Q: The target here is the flagellar protein FliJ from Exiguobacterium, and the binder is a 90-residue miniprotein. How does the starting design sit on the target? The two sequences are these.
Target: MKTIYERIIPLAEAEKDRVSKHTAEKKKQYEVEVEKLYHLLVRYEAFLKAQNETGTVELLASQYRERARDVVKQQIERQQLYVTQAKNQYERAQIDLKEALIEEKKFTRLQSNQLEENRRTLALVEQNQMDELALLQFGRRRTT
Starting binder: MKEKIKEIKEFIEEKRERAEALKDPEATKNLLAVIDFLAPIADELEFKYNQGASQEELDELLEIIDEWQKAIDKLLPKVEKAVAEAKKNN

Predicted structure:
Amino acid sequence: MKTIYERIIPLAEAEKDRVSKHTAEKKKQYEVEVEKLYHLLVRYEAFLKAQNETGTVELLASQYRERARDVVKQQIERQQLYVTQAKNQYERAQIDLKEALIEEKKFTRLQSNQLEENRRTLALVEQNQMDELALLQFGRRRTT
Amino acid sequence: MKEKIKEIKEFIEEKRERAEALKDPEATKNLLAVIDFLAPIADELEFKYNQGASQEELDELLEIIDEWQKAIDKLLPKVEKAVAEAKKNN
């Protein structure tokens, strides 16, 4: 016996799988943007430390040091925005995945409930048939 | 522009190898901080080029890169000589 949910459940499962793959892609994109930010910060901090500890950069004109530092600072600020954007996209994908998992589970439960109802209905029909047979057998025994 | 960016990256790799060949961890650390800072500036040049920035804006970045490369070319031999002389005093 088929339920109406038998055709819906594969569709809900496919949608969950699609959203799960999308979520993994957004997680990877977020991790890439965070890695980019980390490398920029490490290089920026290493340069600032080297500049403060020695005269290593005394051979550079001060205007070029300041301009280079400003370029990288602007890059860091831009990369922070990219990280925030990627984080938001990943968090939205996680919400969509949670909803898809709930939807898939809902239809699985509805099918289980319908199958249990079907079993109870069949058991009731069988019991009525057996009660009818018992009544017929009891009546025949009286005539002999 | 792709060729210019490639040349800058090759410059960085060459200078990194020379800095790491020094057997003086403090000298290597300080040189790498200066050398490696050129990489994000080259990345910004590529970014601005791909965004269609004016030639004037690209030239400003190229000027910074050129001066940074000149500074590295002056600094690296001085550090190599100083490390070599320190070893002779052993």
């Amino acid at each position: 016996m088929k339920t109406i949910y038998e055709r819906i459940i594969p569709l809900a499962e496919a949608e969950k799988d699609r959203v799960s793959k999308h979520t993994a892609e957004k997680k990877k994109q977020y991790e890439v943007e965070v890695e980019k930010l980390y490398h920029l910060l490490v290089r920026y901090e290493a340069f600032l430390k080297a500049q403060n500890e020695t005269g290593t950069v005394e051979l550079l004109a001060s205007q070029y040091r300041e301009r280079a530092r400003d370029v990288v600072k602007q890059q860091i600020e831009r990369q922070q925005l990219y990280v925030t954007q990627a984080k938001n996209q990943y968090e939205r994908a996680q919400i969509d995945l949670k909803e898809a998992l709930i939807e898939e589970k809902k239809f699985t439960r509805l099918q289980s409930n319908q199958l249990e109802e079907n079993r109870r209905t069949l058991a009731l029909v069988e019991q009525n048939q057996m009660d009818e047979l018992a009544l017929l057998q009891f009546g025949r025994r009286r005539t002999t | 522009m792709k060729e210019k960016i490639k040349e800058i990256k090759e410059f960085i790799e060459e200078k990194r190898e020379r800095a790491e060949a020094l057997k003086d961890p403090e000298a290597t650390k300080n040189l790498l901080a200066v050398i490696d800072f050129l990489a994000p500036i080259a990345d910004e040049l590529e970014f601005k080029y791909n965004q269609g920035a004016s030639q004037e804006e690209l030239d400003e970045l190229l000027e910074i890169i050129d001066e940074w490369q000149k500074a590295i070319d002056k600094l690296l031999p001085k550090v190599e000589k100083a490390v070599a002389e320190a070893k002779k005093n052993n």

A: The binder lays its second and third helices against the target's helices and the loop that joins them. On helix 2, binder Phe37 is the broadest contact, packing against target Arg43, Tyr44, Phe47, Ala68, Arg69 and Val72. Further along, binder Glu44 forms a salt bridge with target Arg78, hydrogen-bonds to Gln75 and also packs against Val71. On helix 3, binder Glu63 pairs with target Arg67 and hydrogen-bonds to Tyr64, Ile64 rests on Arg67 and Ala68, and Trp68 covers Phe47, Leu60, Arg65 and Ala68. One awkward spot is binder Glu26, which lies near target Glu53, a like charge. The structures and the binding effects alike are computed, not measured, and either may be wrong.

Q: Take the first mutant, Glu44Trp/Glu63Trp. It swaps two acids, one on each contacting helix, for large aromatics. How does it fare?

A: It ranks far worse than the starting design, which remains the incumbent. Glu44 had its salt bridge to target Arg78, and Glu63 had its own to Arg67. In the mutant neither tryptophan keeps a lasting contact with the target, and the binder settles in a different pose. A likely reason is that tryptophan carries no negative charge to answer those arginines. The two changes came together, so the damage can't be divided between them.

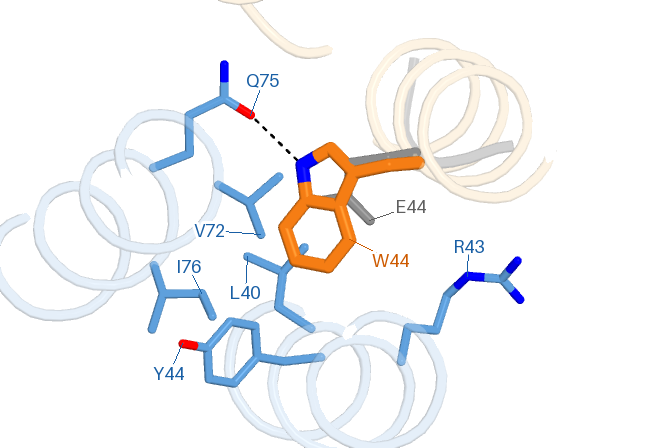
Glu44Trp, with the old binder laid onto the new pose: old side chain gray, new one orange, and target residues Arg43, Tyr44, Val72 and Gln75 among those in blue. Each close-up shows one of several predicted models, with close polar atoms joined by dashes; the text goes by what most predictions agree on, which may be fewer bonds.

Q: What about Glu44Ile alone, a branched hydrocarbon in place of the acid?

A: Predicted affinity decreases greatly, and the incumbent stands. Glu44 packs against target Val71 and Gln75 and pairs with Arg78. With isoleucine the model can't place the complex with confidence, so the new contacts can't be read. Isoleucine could still suit Val71, but it has no charge for Arg78, which probably matters more.

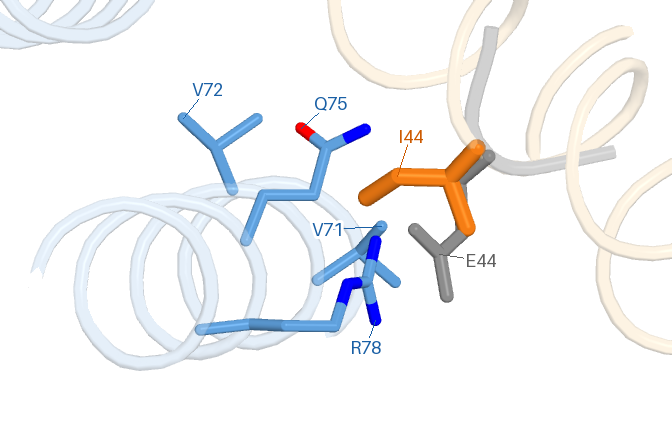
Glu44Ile laid onto the earlier design's pose, with target residues Val71, Val72, Gln75 and Arg78.

Q: And Glu44Trp/Phe47Ile, which also trims an aromatic one turn further along helix 2?

A: This mutant is a far poorer predicted binder, so nothing is carried forward. In the incumbent both residues meet target Arg78: Glu44 by charge, Phe47 by packing. The mutant's placement is too uncertain to show what replaces those contacts. Losing the acid beside Arg78 is again a plausible cause, though Phe47Ile may contribute.

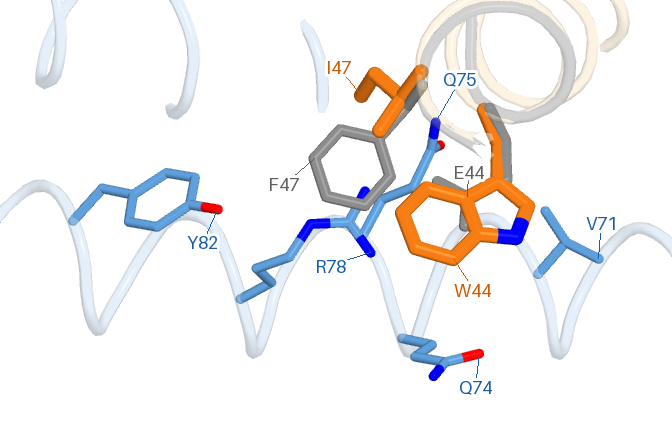
Glu44Trp/Phe47Ile laid onto the earlier design's pose, with target residues Val71, Gln74, Gln75, Arg78 and Tyr82.

Q: Moving to helix 3, what does Ala71Pro do?

A: It ranks far worse, and the incumbent keeps its alanine. Ala71 packs against target Leu60; Pro71 loses that and only grazes Glu58. Contacts elsewhere go too: binder Phe37 no longer reaches Arg69, and binder Leu75 comes away from Leu59. Proline fits poorly inside a helix, so a disturbed helix 3 may explain losses beyond position 71.

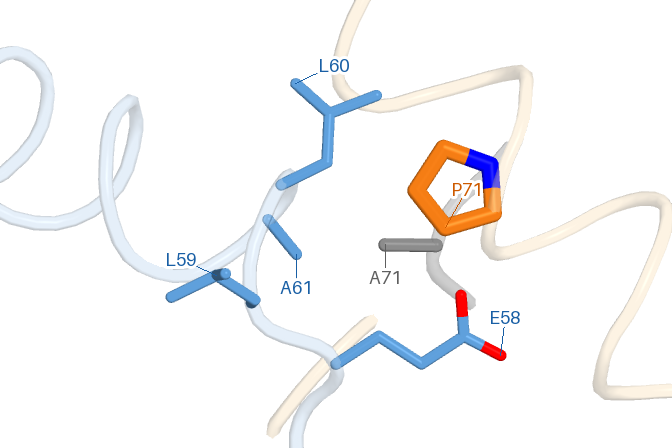
Ala71Pro, with target residues Glu58, Leu59, Leu60 and Ala61.

Q: Next is Glu44Ile/Glu60Lys, which pairs the isoleucine seen earlier with a charge reversal on helix 3. What is the prediction?

A: Strongly deleterious; the incumbent is unchanged. Glu60 makes only slight contact with target Arg67, whereas Glu44 holds Arg78. The mutant has no reliable modelled pose, so its contacts are unknown. Glu44Ile alone already ranks far worse, which could account for the result. Lysine near Arg67 would add a like charge, but its own effect isn't isolated here.

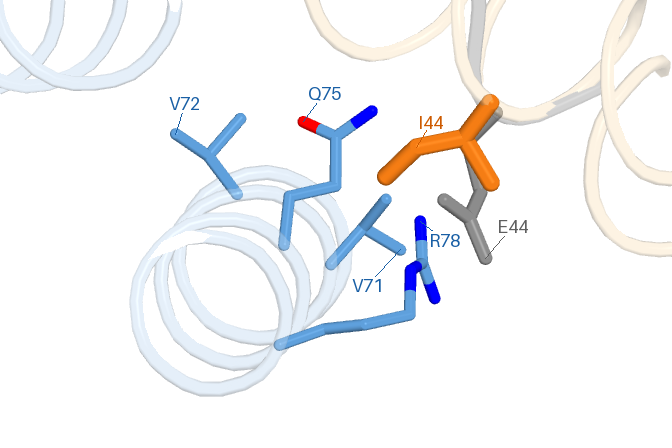
The Glu44Ile change of this mutant, laid onto the earlier design's pose, with target residues Val71, Val72, Gln75 and Arg78.

Q: Does Glu44Leu, a differently shaped hydrocarbon, behave any differently from isoleucine?

A: No, it too ranks far worse, and Glu44 stays. The incumbent's contacts with target Val71, Gln75 and Arg78 are the ones at stake, and once more the model finds no dependable placement. Leucine and isoleucine differ in shape but share the lack of charge, which fits the idea that Arg78 needs an acid opposite it.

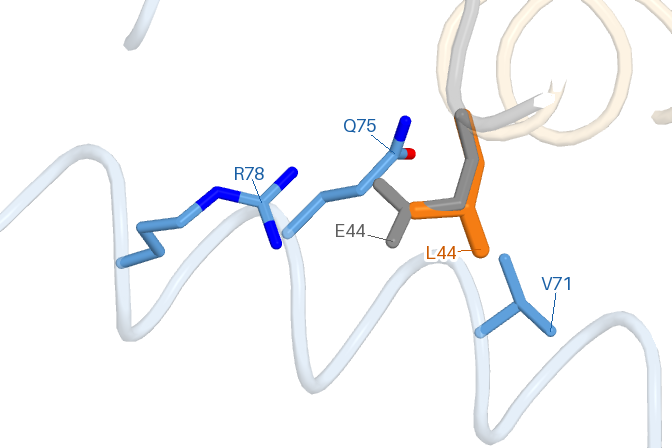
Glu44Leu laid onto the earlier design's pose, with target residues Val71, Gln75 and Arg78.

Q: Consider Asp43Ser/Glu67Asp: one acid becomes a small polar residue, the other a shorter acid.

A: The pair is predicted to be neutral, so the incumbent is retained. Position 43 grazes target Gln75 before and after. At position 67, Glu packs against target Tyr64; Asp does the same and adds a hydrogen bond to it. Meanwhile binder Glu44 loses its hydrogen bond to Gln75. The gain and the loss may roughly cancel, though the contacts can't prove it.

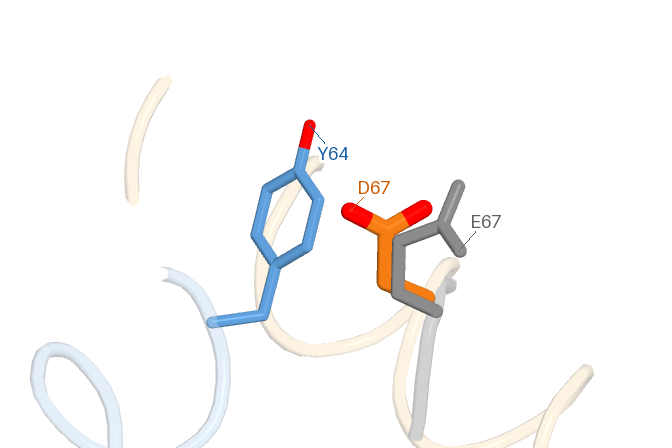
Glu67Asp, with target residue Tyr64.

Q: How does Ile64Trp do, with a much larger side chain in the middle of helix 3's contact face?

A: It ranks worse, and isoleucine stays in the incumbent. Ile64 rests on target Arg67 and Ala68; Trp64 keeps only Arg67, and the whole pose shifts. There are gains: binder Phe37 meets Arg65, Asp43 pairs with target Arg43, and Trp68 reaches Tyr64. But Phe37 loses Arg69 and Val72, and Glu44 no longer packs against Gln75. Tryptophan is probably too bulky for this spot, displacing contacts around it.

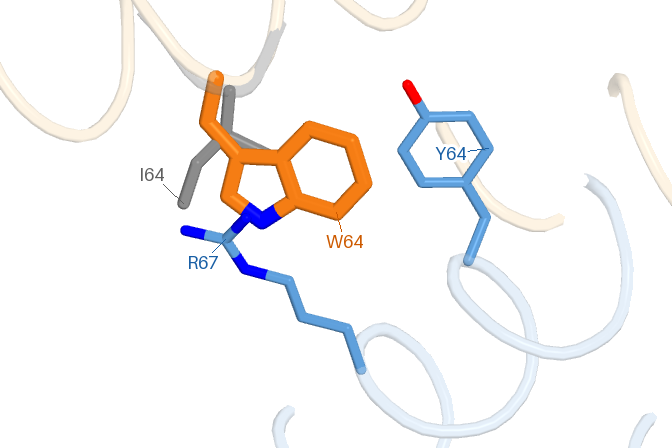
Ile64Trp, with the old binder laid onto the new pose, and target residues Tyr64 and Arg67.

Q: Then Glu67Val/Ala71Asp, which removes a charge at one helix 3 position and adds one at another?

A: Predicted affinity is about the same, and neither change is adopted. Val67 still packs against target Tyr64, as Glu67 did. Asp71 keeps Ala71's contact with Leu60 and gains a side-chain hydrogen bond to the backbone of target Ala61. Contact with Tyr64 apparently doesn't depend on a charge at position 67. Why the added hydrogen bond brings no net benefit isn't clear from the contacts.

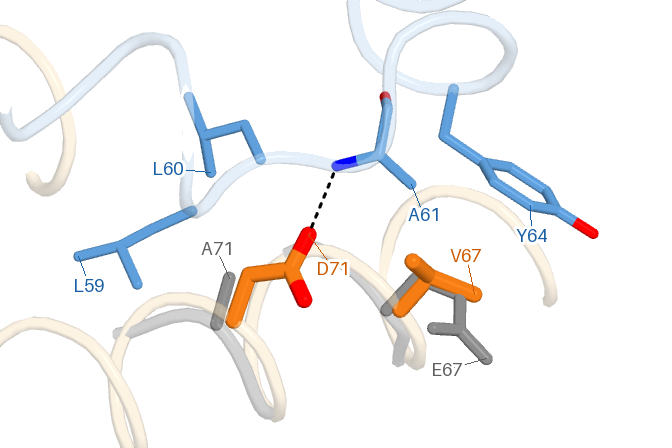
Glu67Val/Ala71Asp, with target residues Leu59, Leu60, Ala61 and Tyr64.

Q: Glu44Asp/Phe47Ile keeps the negative charge at position 44 but shortens the side chain. Does it hold up?

A: It is a far poorer predicted binder, and the incumbent remains. Glu44's salt bridge and Phe47's packing both involve target Arg78, and no trustworthy pose emerges to show what becomes of them. Aspartate has the right charge but is shorter, so it may not reach Arg78 as well. Losing Phe47's aromatic ring is an equally possible cause; the pair doesn't separate them.

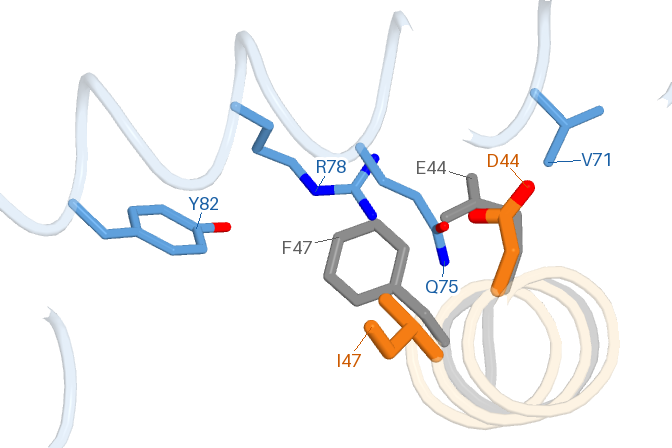
Glu44Asp/Phe47Ile laid onto the earlier design's pose, with target residues Val71, Gln75, Arg78 and Tyr82.

Q: What if the same shortening is made on helix 3, as Glu63Asp alone?

A: That change is predicted to be neutral, and Glu63 stays by default. Glu63 hydrogen-bonds to and packs against target Tyr64 and forms a salt bridge with Arg67. The shorter Asp63 makes only faint contact with either. Since so much contact goes at no predicted cost, Glu63 probably contributes less than its list of partners suggests.

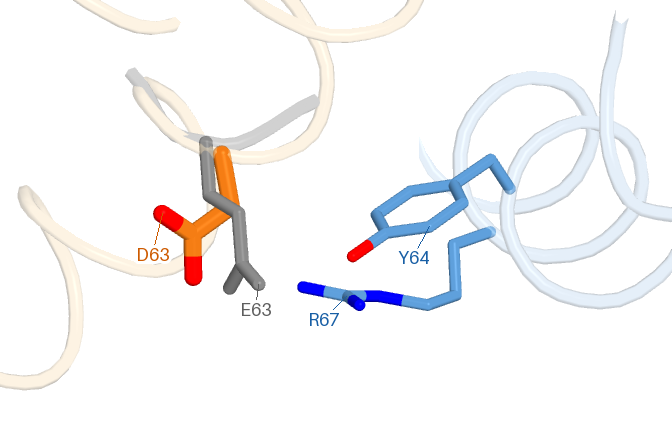
Glu63Asp, with target residues Tyr64 and Arg67.

Q: Ala33Lys/Asp43Arg places two long, positively charged side chains on helix 2. What follows?

A: The mutant ranks far worse, leaving the incumbent as it was. Ala33 packs against target Ala46, while Asp43 only brushes Gln75. No pose is predicted with confidence, so the fate of these contacts is unknown. A long, charged lysine is an unlikely match for small, apolar Ala46, but Arg43 on the binder could also be to blame.

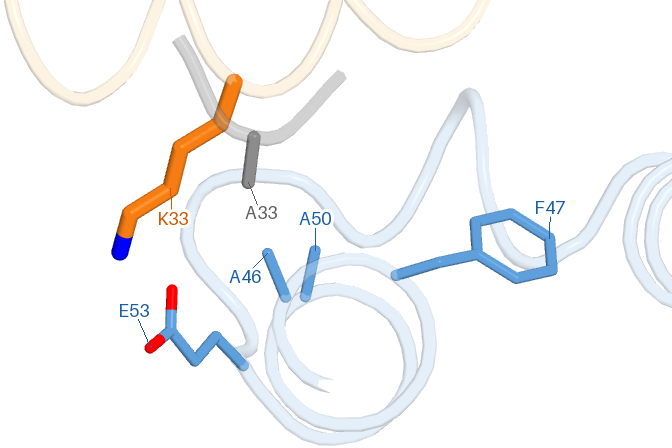
Ala33Lys, with target residues Ala46, Phe47, Ala50 and Glu53.

Q: And Phe37Ile/Glu63Arg, which shrinks the central aromatic and reverses a charge?

A: It ranks lower, and the incumbent keeps both original residues. Ile37 holds on to target Phe47 and Val72 but loses Arg43, Tyr44, Ala68 and Arg69. Arg63 still packs against Tyr64, without the hydrogen bond or the salt bridge to Arg67. Binder Glu60 picks up a salt bridge with Arg67, while Pro40 loses its packing against target Arg43 and Glu44 its hydrogen bond to Gln75. The smaller isoleucine probably covers less of the target, though Glu63Arg may share the blame.

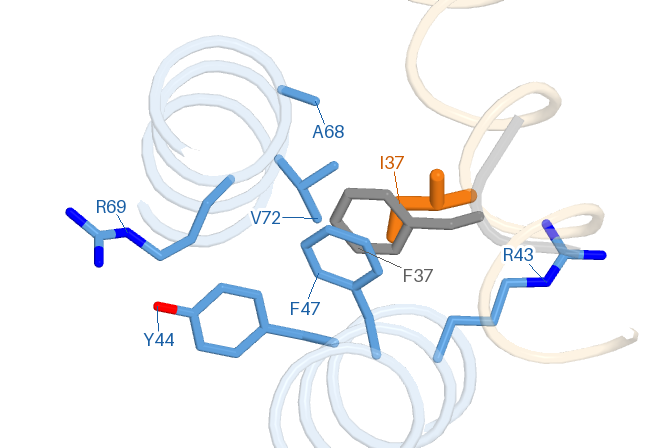
Phe37Ile, with target residues Arg43, Tyr44, Phe47, Ala68, Arg69 and Val72.

Q: Pro40Asp/Glu63Gln adds an acid on helix 2 and neutralizes one on helix 3. Where does that land?

A: It is a better predicted binder and becomes the incumbent, so Asp40 and Gln63 are carried forward. Pro40 packs against target Arg43 and Val72. Asp40 gives up Val72 but keeps Arg43 and adds a salt bridge to it, while the binder's backbone here still hydrogen-bonds to Gln75. Gln63 keeps its hydrogen bond and packing with Tyr64, and exchanges the salt bridge to Arg67 for a hydrogen bond. The new acid facing Arg43 is a plausible source of the gain, but the two changes aren't tested apart.

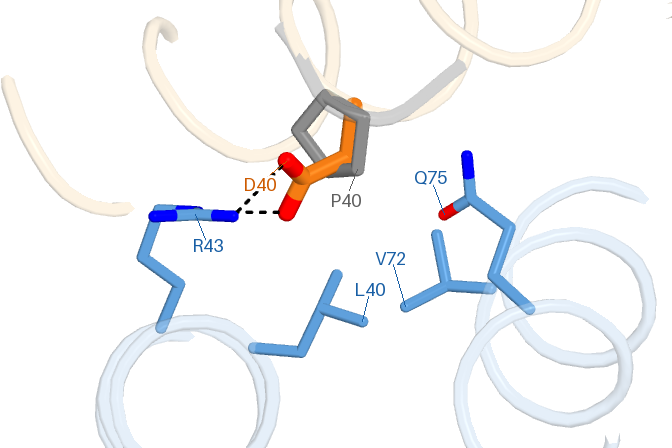
Pro40Asp, with target residues Leu40, Arg43, Val72 and Gln75.

Q: On this new background, what does Ile64Ser do?

A: Predicted affinity decreases greatly, and Ile64 is kept. It packs against target Arg67 and Ala68, and with serine there the model no longer gives a pose to rely on. Serine is small and polar, so it probably can't supply the apolar contact that isoleucine makes.

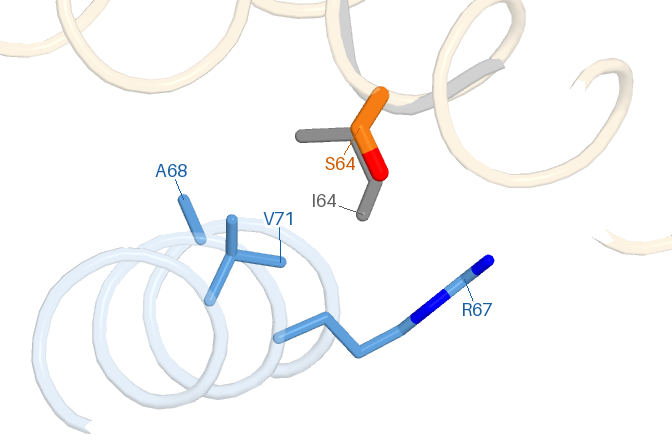
Ile64Ser laid onto the earlier design's pose, with target residues Arg67, Ala68 and Val71.

Q: How about Trp68Phe, one aromatic for a smaller one?

A: It ranks higher and becomes the incumbent, so Phe68 joins Asp40 and Gln63. Phe68 packs against the same target residues as Trp68 did: Phe47, Leu60 and Ala68. Elsewhere, binder Lys29 gains a salt bridge with target Glu53, and binder Lys48 no longer sits close to Arg78, a like charge. The smaller ring may simply fit better, but its own contacts don't show why it should.

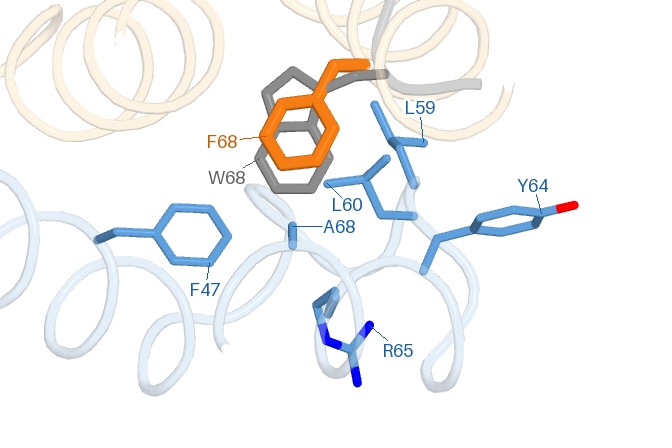
Trp68Phe, with target residues Phe47, Leu59, Leu60, Tyr64, Arg65 and Ala68.

Q: Glu44Lys then reverses the charge at position 44. With what result?

A: The mutant ranks far worse, and Glu44 remains. In the incumbent it packs against target Val71 and Gln75 and pairs with Arg78. The lysine version has no pose the model trusts. Lysine would set a positive charge near Arg78, so repulsion is a reasonable explanation.

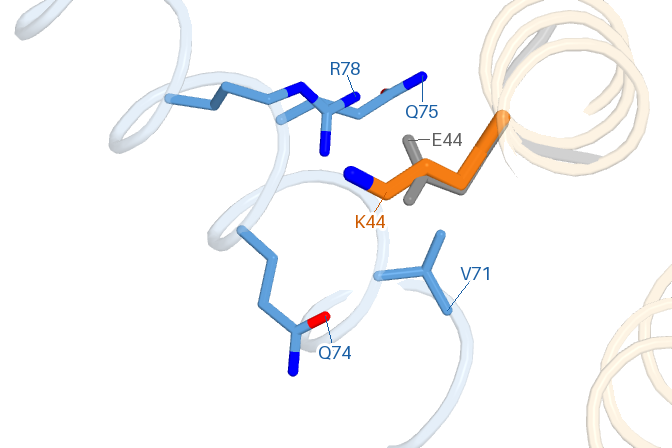
Glu44Lys laid onto the earlier design's pose, with target residues Val71, Gln74, Gln75 and Arg78.

Q: Which design is best overall, then?

A: The one carrying Pro40Asp/Glu63Gln/Trp68Phe. It ranks far better than the starting design, and its interface is modelled with confidence.
Final binder: MKEKIKEIKEFIEEKRERAEALKDPEATKNLLAVIDFLADIADELEFKYNQGASQEELDELLQIIDEFQKAIDKLLPKVEKAVAEAKKNN

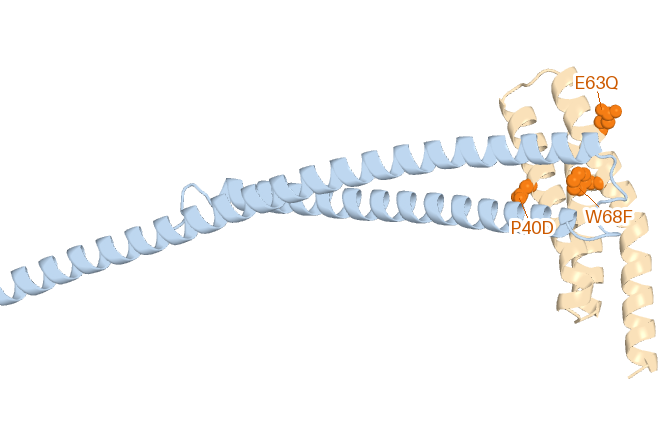
The whole final complex, target pale blue and binder pale orange, with the side chains that differ from the start as orange spheres.

Q: What does this target seem to want from a binder?

A: The predictions favor an acid at binder position 44, opposite target Arg78. Tryptophan, isoleucine, leucine and lysine all fare far worse there, alone or in pairs; aspartate does too, but only alongside Phe47Ile, so the need for glutamate's full length is unproven. An acid at position 40, facing target Arg43, also looks favorable, though it arrived together with Glu63Gln.

Between those charges, the target wants apolar cover. Position 64 favors a mid-sized hydrocarbon: tryptophan ranks worse and serine far worse. Position 68 favors phenylalanine over tryptophan against target Phe47, Leu60 and Ala68. A large aromatic at position 37 seems valuable, with the doubt that its replacement was tested only beside Glu63Arg.

Other positions are more forgiving. Position 63 accepts aspartate without predicted loss and glutamine within a better pair, while tryptophan and arginine appear only in mutants that rank lower. Position 67 tolerates aspartate or valine in neutral pairs. Position 71 accepts aspartate in one of those pairs, but proline is best avoided. Lysine at position 33 is a risk, though it was tested only with Asp43Arg. Above all, the predictions advise against leaving target Arg78 without its acidic partner.